# A helical minibinder on a tetratricopeptide repeat protein

The binder covers a mostly helical surface of a tetratricopeptide repeat protein from Streptomyces avermitilis. Leucines, histidines and a cysteine line this surface, which also takes in a short loop and a polar stretch. The 90-residue binder meets it with helices 1 and 3.

Target sequence: MSGRHRSLGESAQFTAAIAHYRQLTDLSRLHLGLDHLCTLTARHSLARWRGSAGDAAGAAAALDELVEDHLRVLGPKHPHTLAVRHDLARWREELARDDGLAVE

Starting binder: MSEDEILQDFAEAFQEEVLQIIEKSKLIPPESKEEYIESLKKSLDELLEEAIKEIEENPELSEDQREELKKYYKLIKEQTIKSVEKKFEE

Every structure and every effect on binding described here comes from computation, not experiment. Changes always refer to binder residues, and each design is built from the running best and compared with it.

## The rim and its polar contacts

Design 1. In helix 3, E68 rests against target P79. Would E68G hurt binding?

Result: No, likely no real effect. Glycine makes no steady contact, which suggests the touch on the proline contributes little. E68 stays.

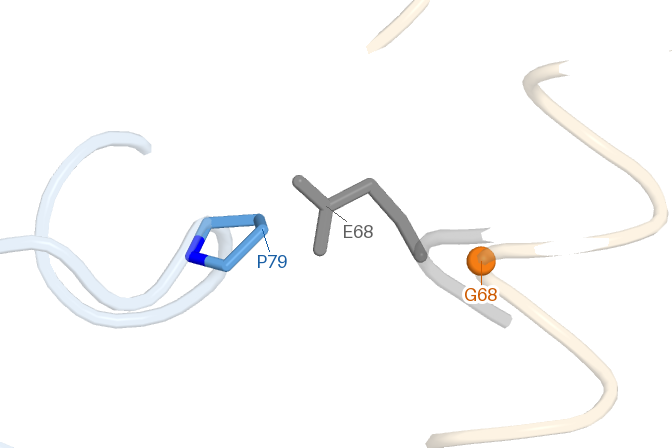
E68G beside target P79, with the old side chain gray, the new one orange and target residues blue, as in all close-ups. Dashes in these pictures mark polar contacts in a single prediction; the text counts only contacts that most of the models share.

Design 2. Q8 in helix 1 hydrogen-bonds to target H44, S45 and the T41 backbone. Y72 in helix 3 lies against target L37 and H80, bonding to T41 and the L37 backbone. Is binding up, down or flat after Q8N/Y72S?

Result: Down, by prediction, and no reliable bound pose emerges. Both replacements are shorter and may fall short of their partners, but their effects cannot be separated. Neither is kept.

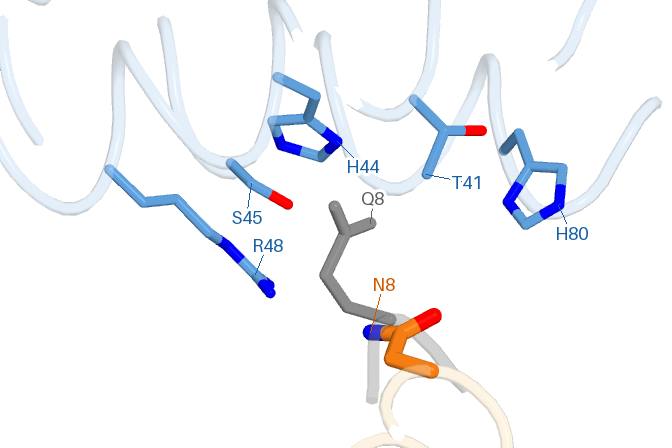
Q8N with target T41, H44, S45, R48 and H80.

Design 3. E23 in helix 1 leans on target H31. Does E23H help or harm binding?

Result: Neither, really, in the model. The histidine finds no steady partner. Elsewhere, binder D9 and E12 gain salt bridges to target R48 while I22 and I76 lose some packing, so gains and losses may cancel. E23 stays.

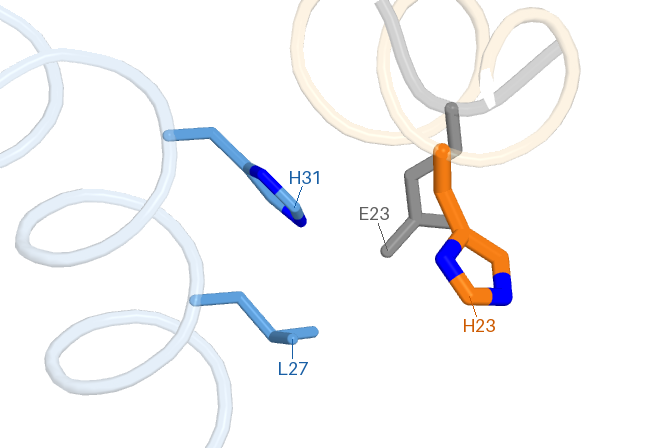
E23H near target L27 and H31.

## The middle of the binding face

Design 4. A11 in helix 1 only grazes target T41, while I76 in helix 3 sits against target L37 and C38. Does A11F/I76R make a weaker binder?

Result: Yes, predicted to be far weaker, with no dependable pose. Phenylalanine may crowd the interface, and arginine would bring charge to a nonpolar contact. Either could be responsible, and both are dropped.

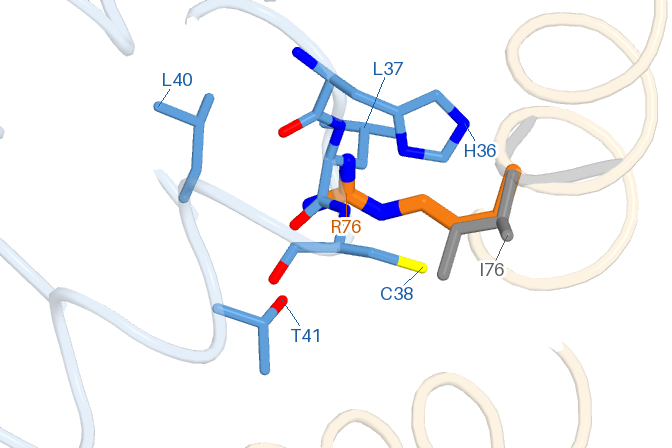
I76R laid onto the earlier pose, with target H36, L37, C38, L40 and T41.

Design 5. In helix 1, V18 has no steady target contact and I22 nestles against target H31 and L32. Would V18F/I22E hurt binding?

Result: Yes, it is predicted to hurt badly, and the binder cannot be placed with confidence. A carboxylate is a poor partner for leucine, and the new ring might disturb the binder's own packing. The pair is discarded.

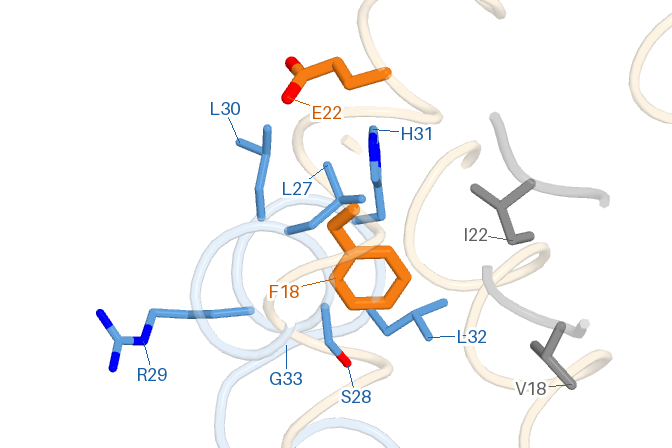
I22E and V18F laid onto the earlier pose, with target residues L27 through G33.

Design 6. A11 still skims target T41, and I22 contacts target H31 and L32. Is binding up, down or flat after A11E/I22V?

Result: Up, as computed. E11 reaches a hydrogen bond with target H80, and the smaller V22 keeps nonpolar contact with L32. The new bond is a plausible reason, though neither change is tested alone. This becomes the running best.

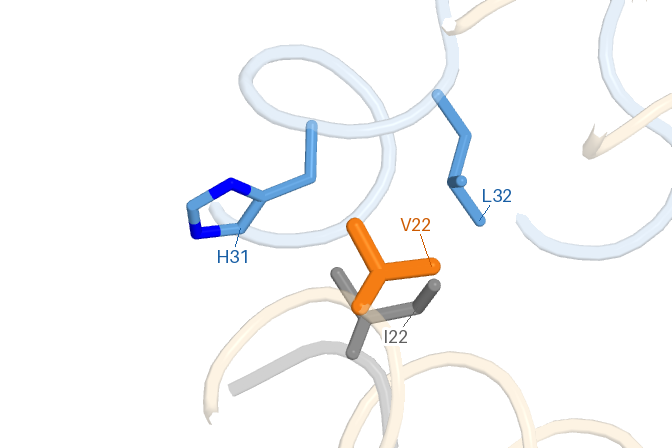
I22V beside target H31 and L32.

Design 7. In helix 3, Y72 bonds to target T41 and touches H80. S83 rests on target L32 and bonds to its backbone. Does Y72F/S83K help or harm binding?

Result: It is predicted to do great harm, leaving no trustworthy pose. Phenylalanine lacks the hydroxyl that bonds to T41, and lysine may be too long for the serine's place. The blame cannot be divided, and neither is kept.

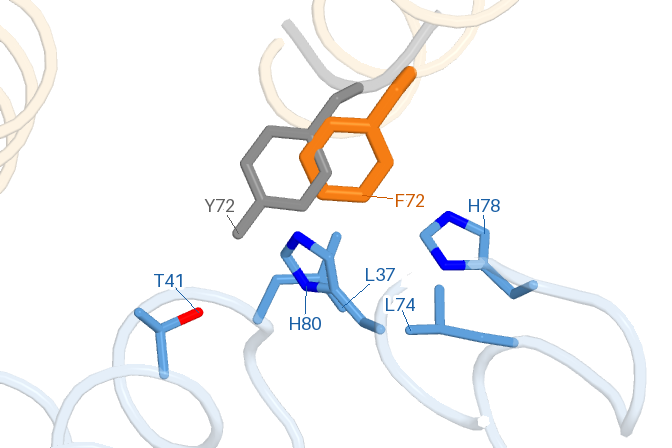
Y72F laid onto the earlier pose, with target L37, T41, L74, H78 and H80.

## Around the target's arginine and serine

Design 8. In the running best, Q8 hydrogen-bonds to target R48, and L75 in helix 3 touches target L37. Does Q8R/L75E make a weaker binder?

Result: Not weaker; predicted to be stronger, in fact. E75 still touches L37 and adds a hydrogen bond to target H78. R8 lies against R48 despite their like charges, so its contacts offer no clear explanation. Both changes enter the running best.

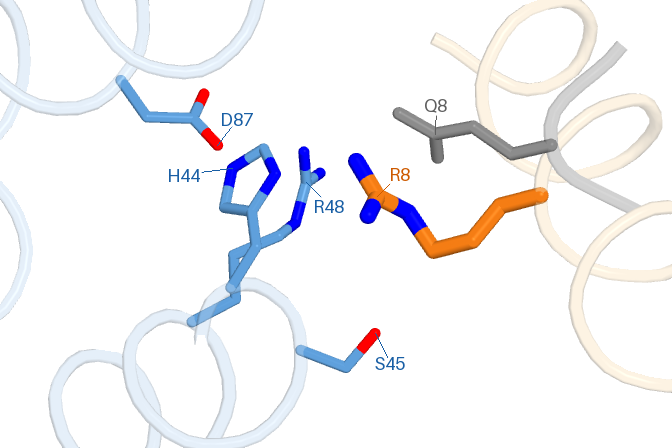
Q8R with target H44, S45, R48 and D87.

Design 9. E12 in helix 1 bonds to target Y21 and S45 and rests on the tyrosine, while E23 touches target H31. Would E12Q/E23D hurt binding?

Result: Yes, it is expected to hurt. Q12 keeps the bonds but loses the packing on Y21, and D23 bonds to H31. Since position 23 tolerates histidine, losing the charge or fit of E12 is the likelier cause, though this is unproven. Neither is kept.

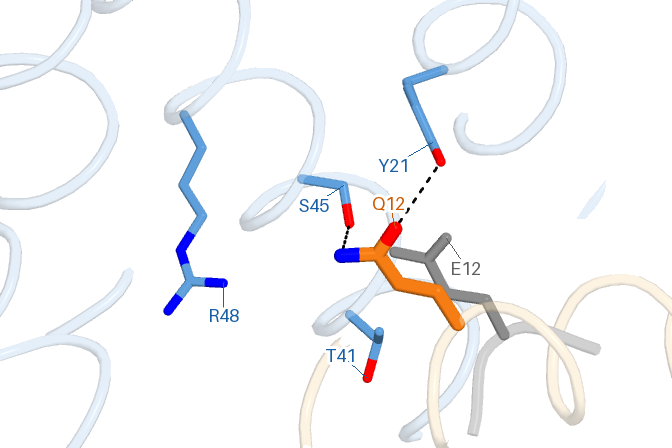
E12Q with target Y21, T41, S45 and R48.

## The leucine patch and the neighbouring loop

Design 10. L19 in helix 1 lies on target S28 and L32. Is binding up, down or flat after L19M?

Result: Flat, by prediction. Methionine also spreads onto target L24, L27 and H31, but binder E23 and K26 lose their contacts with H31. The wider reach may merely replace what its neighbours supplied. L19 stays.

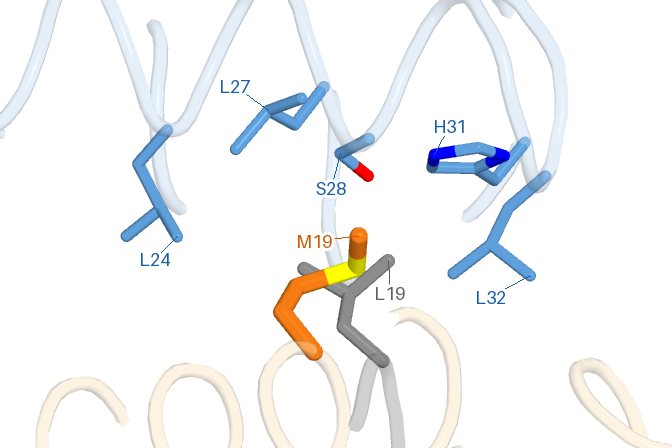
L19M among target L24, L27, S28, H31 and L32.

Design 11. Q15 in helix 1 sits against target C38 and T41, and Y72 against target H80. Does Q15Y/Y72R help or harm binding?

Result: It harms binding in the model. Y15 keeps the same partners, R72 only brushes target P79 and H80, and binder I76 loses its packing on target H36, L37 and C38. Extra bulk at 15 or the missing ring at 72 may ease the surfaces apart. Both are dropped.

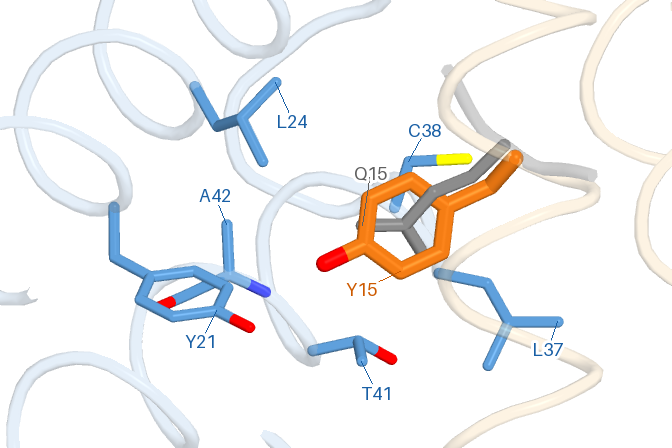
Q15Y with target Y21, L24, L37, C38, T41 and A42.

Design 12. Q15 still meets target C38 and T41. Does Q15V make a weaker binder?

Result: Not weaker; predicted to be far stronger. Valine keeps those contacts and adds target L24, while binder V18 now reaches C38 and L19 reaches L24. Binder E23 and K26 give up contacts with target H31. A compact nonpolar side chain probably suits this largely nonpolar spot and lets the helix settle closer. This is the new running best.

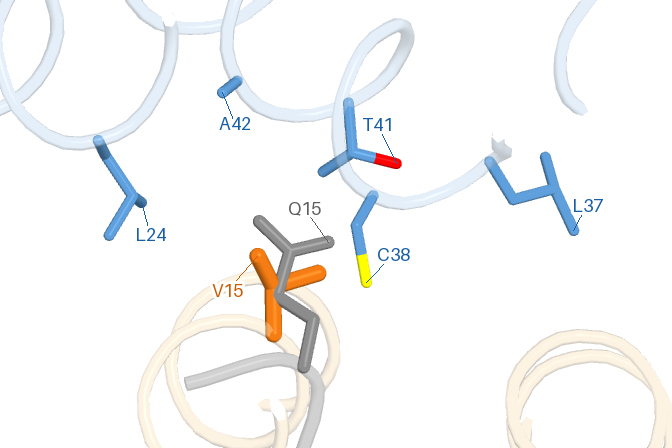
Q15V with target L24, L37, C38, T41 and A42.

Design 13. D9 in helix 1 has no steady target partner, and E23 now touches target L27. Would D9M/E23L hurt binding?

Result: No, likely no real effect. M9 also lacks a partner, and L23 shifts to target H31, which binder V22 leaves. Both positions seem too peripheral to reward added hydrophobicity. The running best stands.

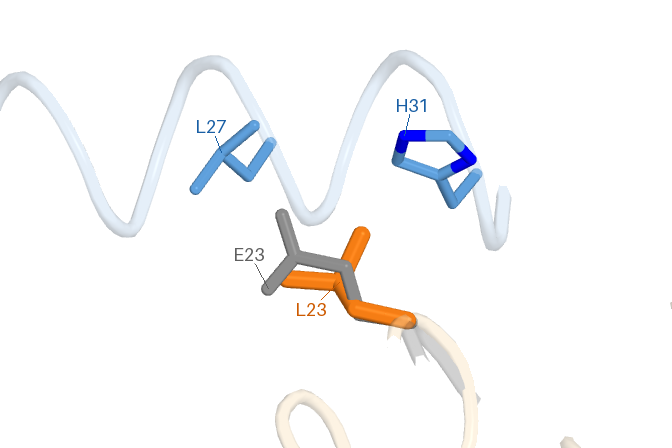
E23L beside target L27 and H31.

Design 14. Q79 in helix 3 lies along target H36 and L37 and bonds to the L37 backbone. Is binding up, down or flat after Q79F?

Result: Down, as modelled. The ring keeps the packing and reaches target V73, but cannot form the backbone bond, and binder V18 loses target C38. The amide's hydrogen bond appears to be worth more than added nonpolar contact. Q79 stays.

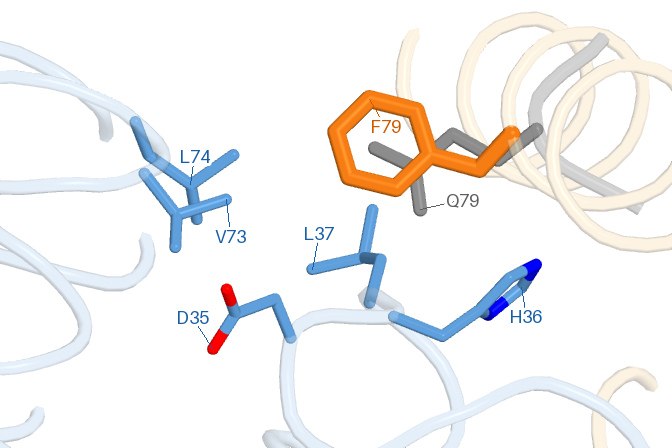
Q79F with target D35, H36, L37, V73 and L74.

Design 15. E23 touches target L27, and I76 rests on target L37 and C38. Does E23L/I76V help or harm binding?

Result: Neither, really, by prediction. L23 again moves to target H31, and V76 holds L37 but no longer reaches C38. A smaller nonpolar residue seems adequate at 76. Neither change is adopted.

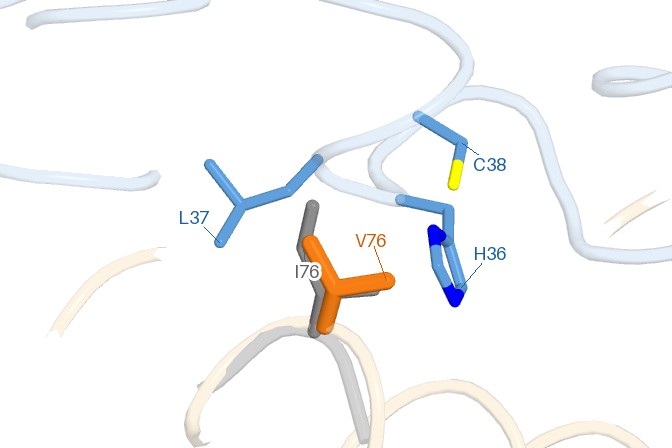
I76V with target H36, L37 and C38.

Design 16. L19 contacts target L24, S28 and L32, and I76 contacts target L37 and C38. Does L19M/I76V make a weaker binder?

Result: Not weaker, just equivalent in the model. M19 adds target L27 and H31, while V76 loses C38 and binder T80 loses L32. Both positions apparently tolerate modest nonpolar swaps. The running best is unchanged.

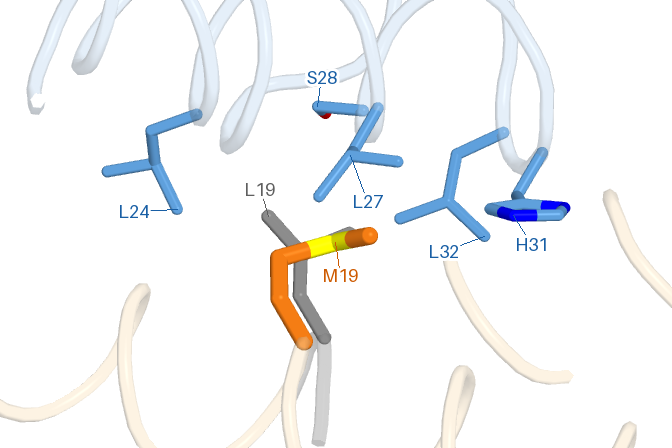
L19M with target L24, L27, S28, H31 and L32.

## The whole interface

The overall best is design 12, carrying Q8R/A11E/Q15V/I22V/L75E. Its interface is modelled with confidence, and it is predicted to bind far better than the starting binder.

Final binder: MSEDEILRDFEEAFVEEVLQIVEKSKLIPPESKEEYIESLKKSLDELLEEAIKEIEENPELSEDQREELKKYYKEIKEQTIKSVEKKFEE

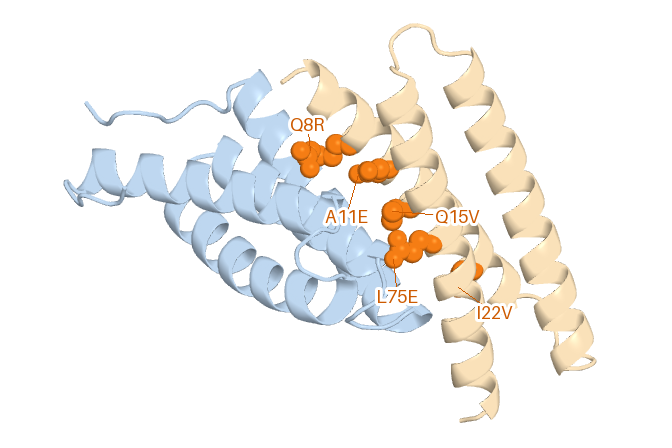
The final complex, with the target pale blue, the binder pale orange and side chains that differ from the start as orange spheres.

The predictions favor a compact nonpolar centre. The clearest evidence is for valine at binder position 15, against target L24, C38 and T41. Around it, leucine or methionine at 19 and isoleucine or valine at 22 and 76 cover the target's leucines.

They also favor keeping the binder's surrounding polar contacts: E12 with target Y21 and S45, Y72 with target T41 and H80, and Q79 and S83 with the target backbone. Only Q79 is tested alone, although every design that replaces Y72 fares worse. R8, E11 and E75 arrive in favorable pairs, so their individual worth is uncertain. Binder positions 9, 23 and 68 appear to matter little.

The predictions argue against trading the backbone bond at 79 for an aromatic ring. More tentatively, since these changes come in pairs, they argue against charge at 22 or 76, large rings at 11, 15 or 18, and a long side chain at 83.